Engineer: The target is bacterial molybdopterin adenylyltransferase: MNSYKLAIVTVSDRSSRGERDDLSGPEIRRWAENNSLSVVREIIVPDEREIIKKTLIELCDEKIDLILTTGGTGFAPRDQTPEATKDVIEREAPGFAEAMRMKSLEITPHAMLSRAISGIRGKSLIINLPGSPKGVRENLQFIEKAIPHALSLLNNEVTDCGGK

The starting nanobody, numbered sequentially like the target, is: QVQLQESGGGSVQAGGSLKLSCAASGRTSSIFAMGWFRQAPGQDREFVATIIGESYTMYADSVKGRFTISRDNAKNTGYLQMNSLKPEDTAVYYCAAYDRDRRGNRNVYQYWGQGTQVTVSS

Computed backbone of the complex, before any changes:
């Protein structure tokens, strides 16, 4: 069985300047290794809508199955990851972002402040994750069980998702 | 593999200008960003400026309006034009670069030059 391909996109001005190590990207990589996903790209970009957009489009054009972003989903003035993601997706797939917010609300009301989205471009699934390593770990745990089936549906590898 | 070599450092009076160059060699087509850092004696290395892709630039607040970063992809060379220099700008200046894919590295800048001294006299 071939592994689905994963790209990790860290959105951070400070990390893109080299002023701060990216600790959230490695959390996603660890999760991917435990979930039989092949990490084929790891990219750090600044909190710039056009750079995020071009990066996501490039990854989708490379036929990467799953694209996970971390950072830029809150209320800070430069937080634009959801807007860049909206620019890129062709079909909304809001269940992932909804599940993450719903499960996070059981832990903290601050989950209301997440502007994360999820959607599809071509056969690529794009999901926005929080910027912190803890947020990344928790939110991936909330959604991980649905990811393999979602990717198999997008790649026409199953005939029916009902009851199975 | 990318190698970086700085040039253009030296001594100048306050208010003067210098232009640093950073020549890249090796597998240069993979370079996504080039940046400049500096380190004064007894201080941590600090960010100065970066240019990402063709034209997106970021500057430390302490140098905005005085320094300009650019790159010439045909020559595989980055530049830092430093105007209105102050004694506080005295430091070793390092060129740095990174690929689009950091391949697991936590710090984005993968390649570093040896540094060039800039000294600004009162």
């Amino acid at each position: 069985m071939n592994s689905y391909k994963l790209a990790i996109v860290t959105v951070s001005d400070r990390s893109s300047r080299g002023e701060r190590d990216d600790l959230s990207g490695p959390e996603i990589r660890r999760w991917a290794e435990n979930n039989s996903l092949s990490v084929v790209r790891e990219i750090i970009v600044p909190d710039e809508r056009e750079i995020i957009k071009k990066t996501l489009i490039e990854l989708c054009d490379e036929k990467i199955d799953l694209i996970l972003t971390t950072g830029g989903t809150g209320f800070a003035p430069r937080d634009q990851t959801p807007e860049a993601t909206k620019d890129v997706i062709e079909r909304e797939a809001p269940g992932f972002a909804e599940a993450m917010r719903m499960k996070s609300l059981e832990i903290t009301p601050h989950a209301m402040l997440s502007r994360a989205i999820s959607g599809i471009r071509g056969k690529s699934l794009i999901i926005n994750l929080p910027g912190s390593p803890k947020g990344v770990r928790e939110n991936l745990q909330f959604i991980e069980k649905a990811i393999p089936h979602a990717l198999s549906l997008l790649n026409n590898e199953v005939t029916d998702c009902g009851g199975k | 593999q990318v190698q970086l070599q700085e040039s253009g450092g030296g001594s100048v009076q306050a208010g003067g200008s210098l232009k640093l160059s950073c020549a890249a060699s090796g597998r240069t087509s993979s370079i996504f960003a080039m940046g400049w850092f500096r380190q004064a004696p007894g201080q941590d290395r600090e960010f100065v400026a970066t240019i990402i892709g063709e034209s997106y630039t970021m500057y430390a607040d302490s140098v905005k309006g005085r320094f300009t970063i650019s790159r010439d992809n045909a020559k595989n060379t980055g530049y830092l034009q430093m105007n209105s220099l102050k004694p506080e700008d005295t430091a070793v200046y390092y060129c740095a670069a990174y690929d689009r894919d950091r391949r697991g590295n936590r710090n984005v800048y993968q390649y570093w030059g040896q540094g060039t001294q800039v000294t600004v006299s009162s």

Analyst: All structures and binding outcomes here are computed predictions, not measurements.

Engineer: The binder's Y98, in CDR3, hydrogen-bonds to the backbone of target S16. What does Y98F do?

Analyst: It is predicted to bind far more weakly than the start, which remains our reference. No reliable pose emerges. Phenylalanine lacks only the hydroxyl, so that polar group probably helps anchor the loop.

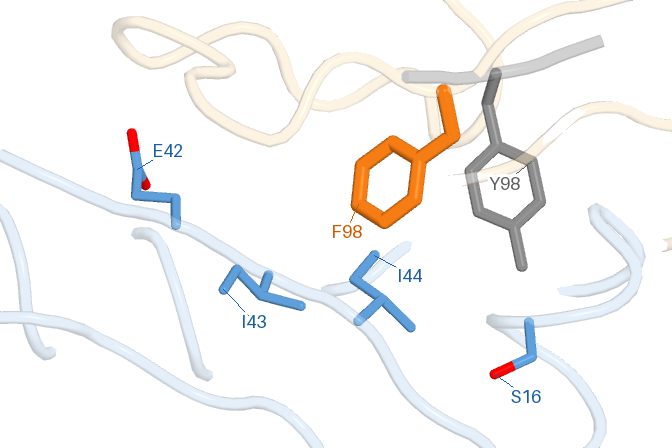
Y98F near target S16, E42, I43 and I44, with the old side chain gray, the new one orange and target residues blue. In every panel, a dashed line is a polar contact in that particular model; some don't hold up in repeat predictions, and the text doesn't count them.

Engineer: And Y98W, at the same S16 contact?

Analyst: The calculation disfavors it, though less severely. Tryptophan only grazes target S16 and I44, and binder Y56, R100 and Y109 each lose a contact. The larger ring apparently cannot reproduce tyrosine's hydrogen bond.

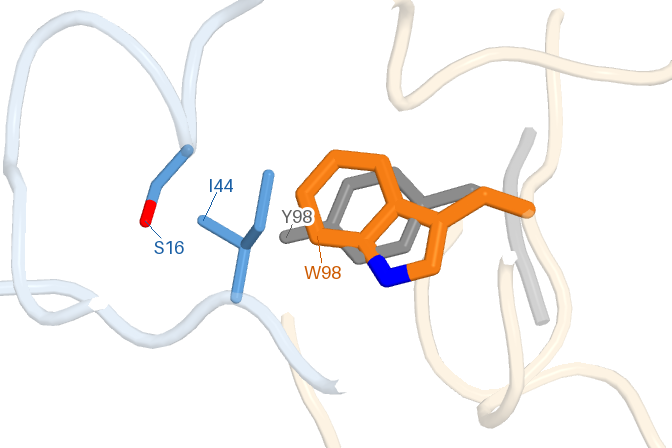
Y98W with target S16 and I44.

Engineer: R106 in CDR3 lies against target D21 and L23 and bonds backbone to backbone with D22. What about R106G?

Analyst: It is expected to be a weaker binder, and its placement is uncertain. Glycine leaves no side chain to cover that patch and may loosen the loop.

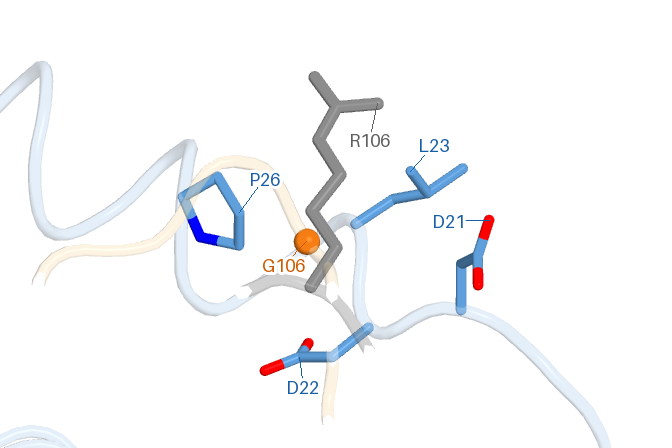
R106G with target D21, D22, L23 and P26.

Engineer: Y109, also in CDR3, rests on target R17 and G18. How does Y109N fare?

Analyst: It is strongly disfavored by the calculation, with no dependable pose. Asparagine is probably too small to replace a ring lying across that target loop.

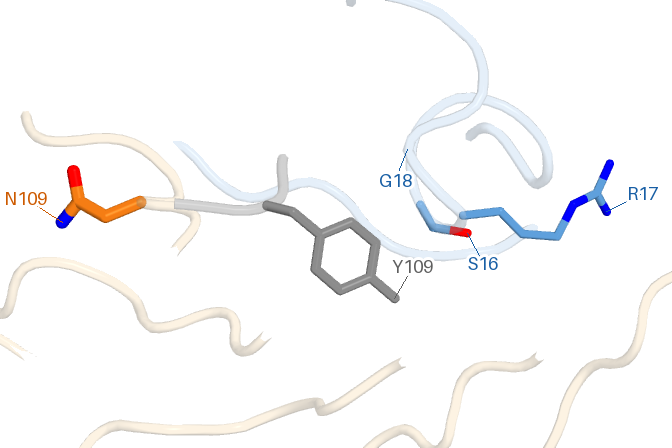
Y109N, laid onto the earlier design's pose, with target S16, R17 and G18.

Engineer: R103 in CDR3 only brushes target E42. What happens with R103G?

Analyst: This design is predicted to bind more tightly and becomes the reference. Glycine also just brushes E42, but binder D101 no longer sits close to that like charge. The loop may settle more comfortably without arginine.

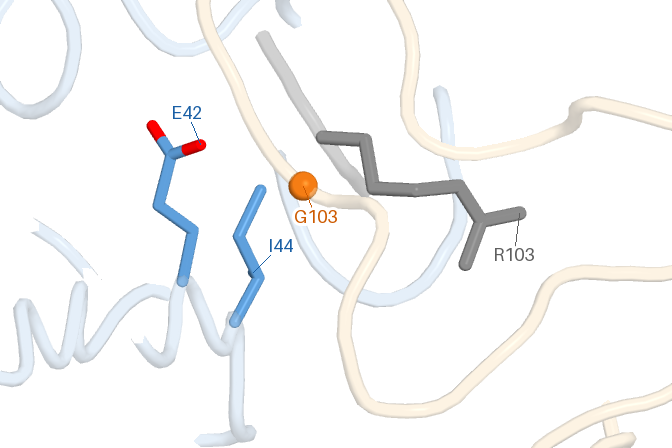
R103G with target E42 and I44, the old binder laid onto the new pose.

Engineer: Y56 in CDR2 contacts target P46, E48 and I51 and hydrogen-bonds to E48 and R78. What about Y56F?

Analyst: The calculation favors it, so it joins R103G in the reference. The ring keeps its packing without the hydrogen bonds. Binder M58 trades target S16 for D13, and binder R100 settles against target T55. The ring seems to matter more than the hydroxyl.

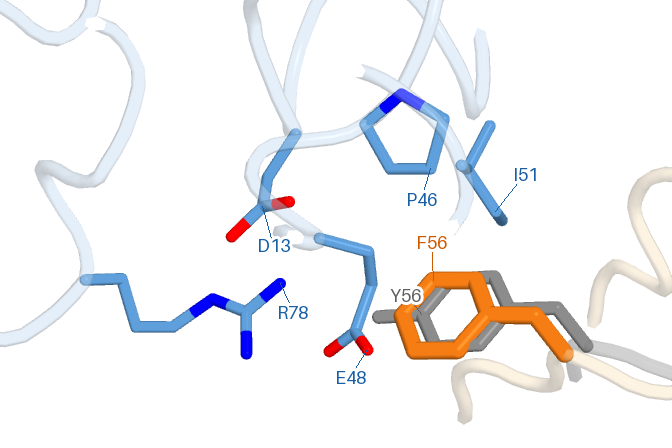
Y56F with target D13, P46, E48, I51 and R78.

Engineer: Y59 in CDR2 has no lasting contact with the target. Does Y59R change anything?

Analyst: Predicted binding is about the same, and the reference stands. Arginine makes no lasting contact either, which probably explains the tolerance, although binder N107 loses a hydrogen bond to target D21.

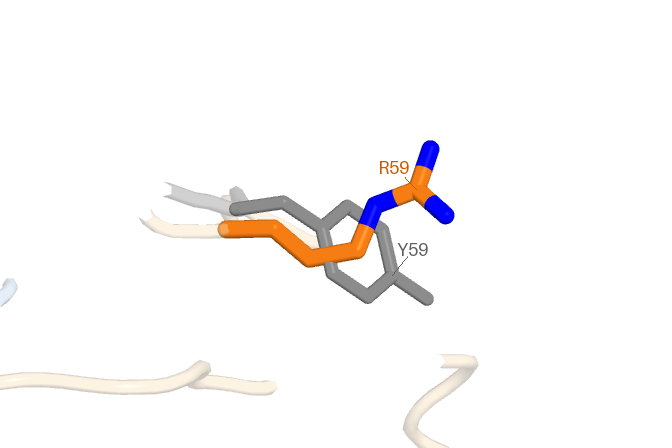
Y59R, with no target residue close enough to draw.

Engineer: Back at G103, which grazes target E42, what does G103K do?

Analyst: The calculation is indifferent, so glycine stays. Lysine hardly reaches E42 and forms no salt bridge. Evidently a long, positive side chain is not in itself a problem here.

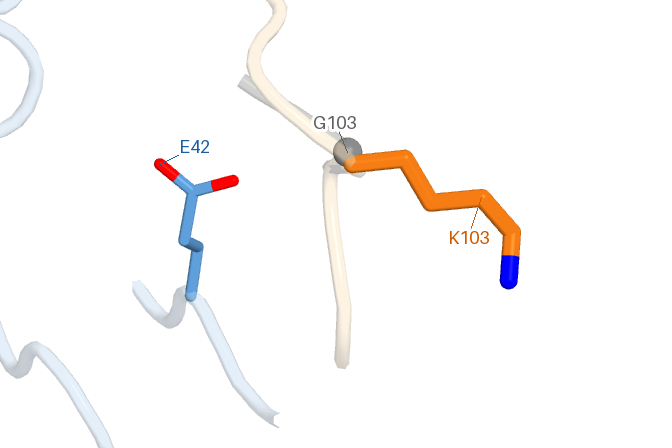
G103K with target E42.

Engineer: R100 in CDR3 touches target I43, hydrogen-bonds to T55 and forms a salt bridge with E58, while lying near the like charge of R41. What about R100E?

Analyst: It is expected to be a stronger binder and is the new reference. Glutamate forms a salt bridge with target R41, which binder D101 gives up, and bonds backbone to backbone with target E42. Binder F32 gains target I43, and framework F37 gains target R17 and G18, while binder Y98 lets go of S16. Turning repulsion into attraction probably helps, but the interface shifts too widely to credit one contact.

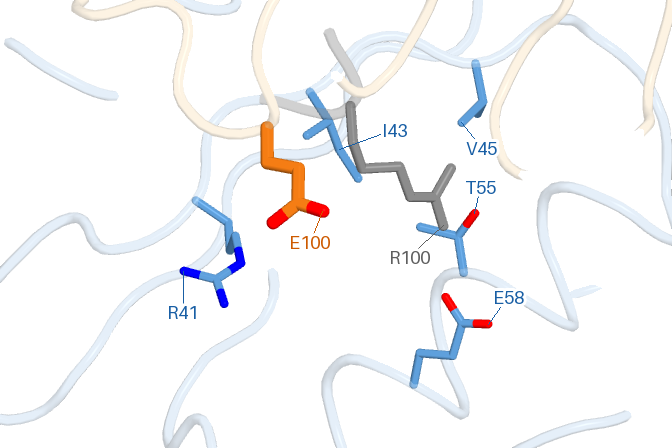
R100E with target R41, I43, V45, T55 and E58.

Engineer: Y109 now hydrogen-bonds to the backbone of target S16 and lies on G18. How about Y109Q?

Analyst: Much weaker binding is predicted, with no trustworthy pose. Glutamine can form hydrogen bonds, but it likely misses tyrosine's reach and broad, flat face.

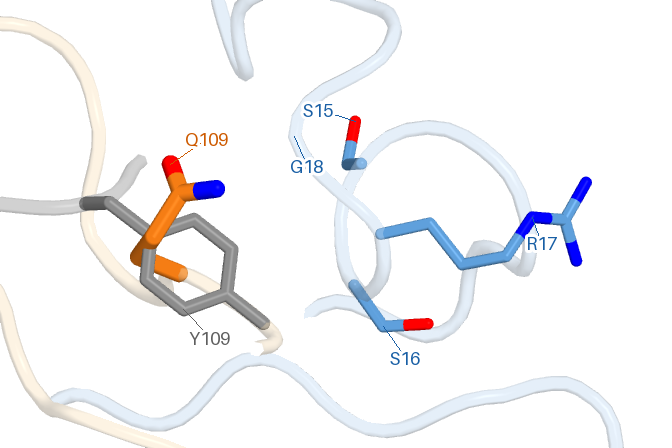
Y109Q with target S15, S16, R17 and G18.

Engineer: R106 now has a salt bridge to target D21, alongside its packing and its backbone bond to D22. What does R106H do?

Analyst: It comes out level in the calculation, so arginine stays. Histidine loses the salt bridge but keeps D21, L23 and the backbone bond, and adds target P26. Given the glycine result, covering this patch seems more important than charge.

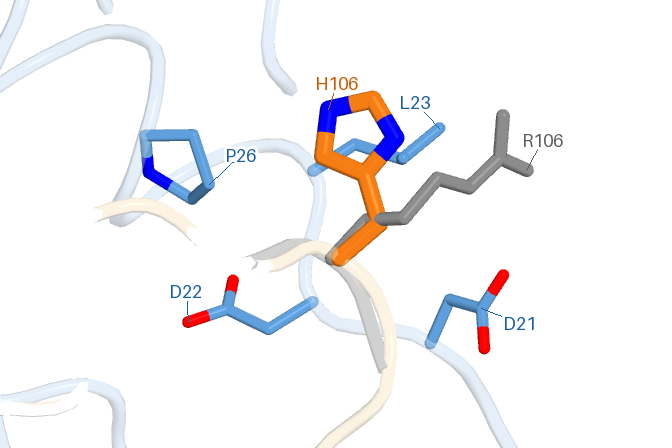
R106H with target D21, D22, L23 and P26.

Engineer: F56 sits against target P46, E48 and I51. And F56W?

Analyst: It is expected to bind about as well, and the reference is unchanged. Tryptophan keeps E48 and I51 but loses P46, and binder F47 loses target E19. The site appears to accept a larger ring without rewarding it.

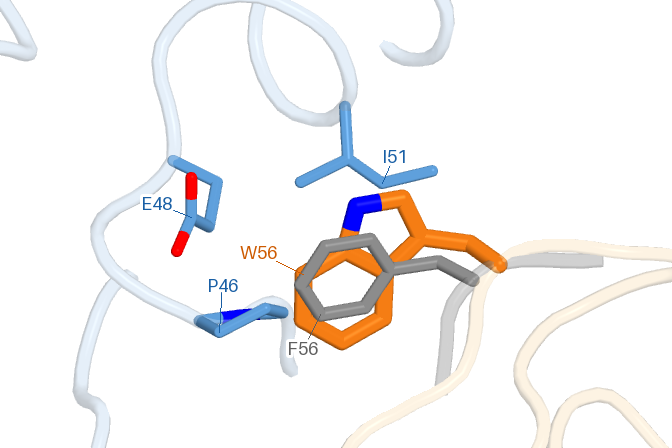
F56W with target P46, E48 and I51.

Engineer: G103 now lightly touches target R29 and E42. What if G103R restores the original residue?

Analyst: That is predicted to bind far more weakly. Arginine finds no stable partner, and binder F32 and F37 lose the contacts they gained with R100E. Binder Y98 returns to target S16, while binder E100 meets target I43 and nears the like charge of E58. Arginine seems to promote the earlier arrangement, which suits E100 poorly. The contacts do not explain why lysine was tolerated earlier.

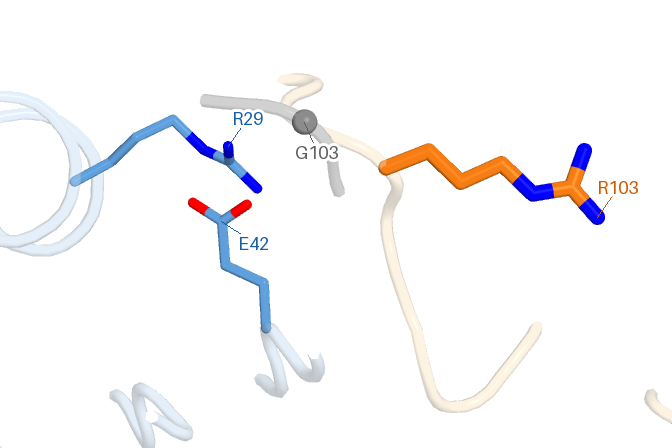
G103R with target R29 and E42.

Engineer: What about the reversal F56Y, against target P46, E48 and I51?

Analyst: The prediction hardly moves, so phenylalanine stays. Tyrosine keeps the packing and regains the hydrogen bond to E48. The hydroxyl looks dispensable, and phenylalanine's earlier advantage seems to depend on the rest of the design.

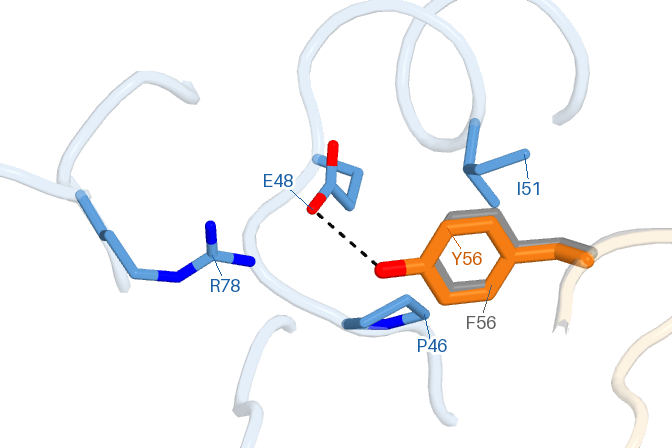
F56Y with target P46, E48, I51 and R78.

Engineer: F32 in CDR1 leans on target I43 and V45. How does F32I fare?

Analyst: It is expected to be a much weaker binder. Isoleucine makes no lasting contact, although binder R102 gains packing against target D22. The shorter, branched side chain probably cannot reach this hydrophobic face of the strand.

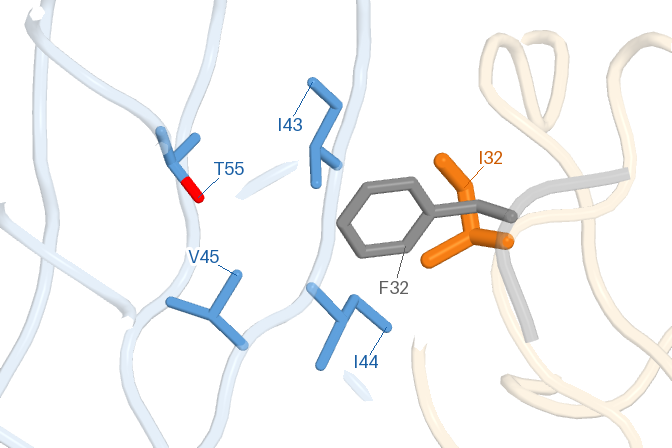
F32I with target I43, I44, V45 and T55.

Engineer: D99 in CDR3 only skims target E42 and I43. What about D99G?

Analyst: The calculation shows no real preference, and aspartate stays. Glycine just skims E42, so this side chain probably adds little to the interface.

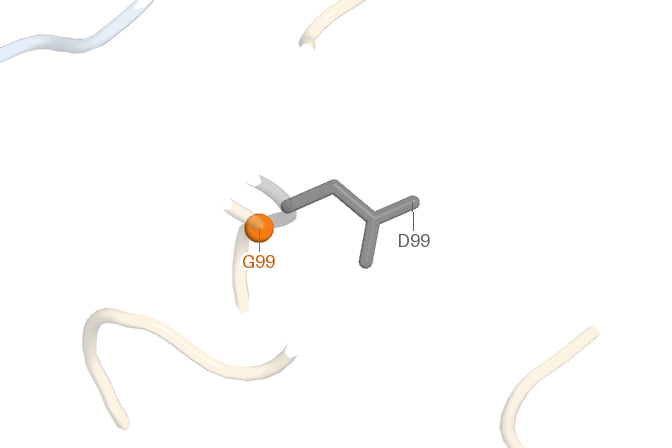
D99G, with no target residue close enough to draw.

Engineer: V108 in CDR3 nestles against target S15, D21 and I44. What does V108K do?

Analyst: The calculation heavily disfavors it. Lysine holds no stable contact, binder F37 loses target R17 and G18, and binder M58 loses target P46. Despite the acidic D21 nearby, a long, charged side chain seems a poor fit where compact valine sits.

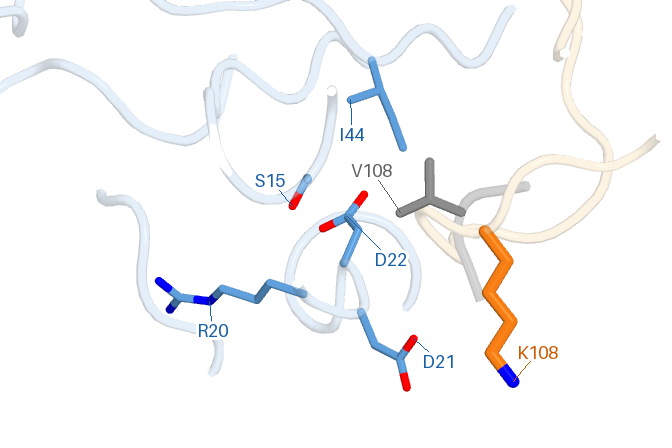
V108K with target S15, R20, D21, D22 and I44.

Engineer: And Y109R, where tyrosine bonds to target S16 and covers G18?

Analyst: It is predicted to bind far more weakly, and no convincing pose appears. Arginine might be repelled by target R17, but the neutral amides also fare badly, so losing tyrosine is the likelier common cause.

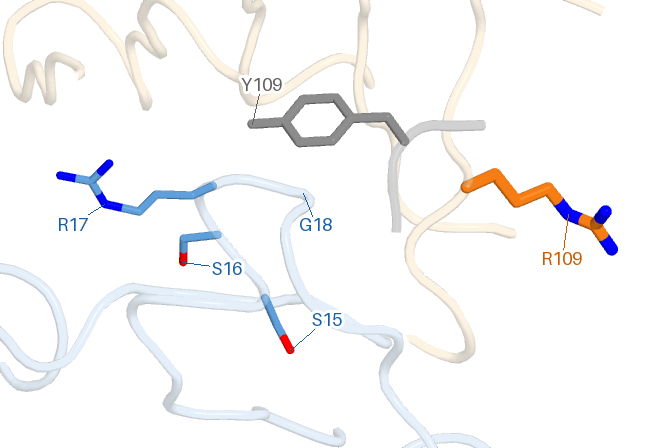
Y109R, laid onto the earlier design's pose, with target S15, S16, R17 and G18.

Engineer: Which design is best overall?

Analyst: Y56F/R100E/R103G, which has a confidently modelled interface and is predicted to bind far more tightly than the start: QVQLQESGGGSVQAGGSLKLSCAASGRTSSIFAMGWFRQAPGQDREFVATIIGESFTMYADSVKGRFTISRDNAKNTGYLQMNSLKPEDTAVYYCAAYDEDRGGNRNVYQYWGQGTQVTVSS

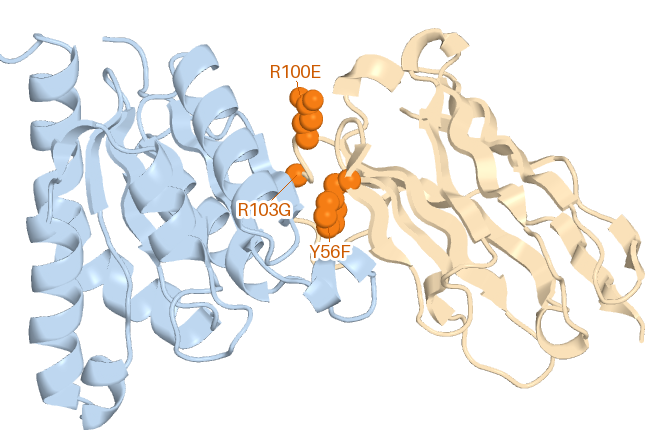
The final complex, target pale blue and binder pale orange, with side chains that differ from the start as orange spheres.

Engineer: So what does this target want from a binder?

Analyst: The predictions favor a binder that grips both the target's R41 to V45 strand and its S15 to D22 stretch. Along the strand, they favor binder E100 opposite target R41, F32 over target I43 and V45, and Y98, which ends up bonded to the backbone of target I44. Binder R102 and G104 also hold target E42, though neither is varied here.

On the other stretch, they favor tyrosine at binder 109, compact valine at 108, and arginine or histidine at 106 to cover target D21 and L23. All three aromatics tried at binder 56 can serve beside target E48 and I51, while positions 59 and 99 tolerate the swaps tried.

The calculations argue against replacing either tyrosine at 98 or 109, shrinking F32, or placing glycine at 106, lysine at 108, or arginine at 100 or 103.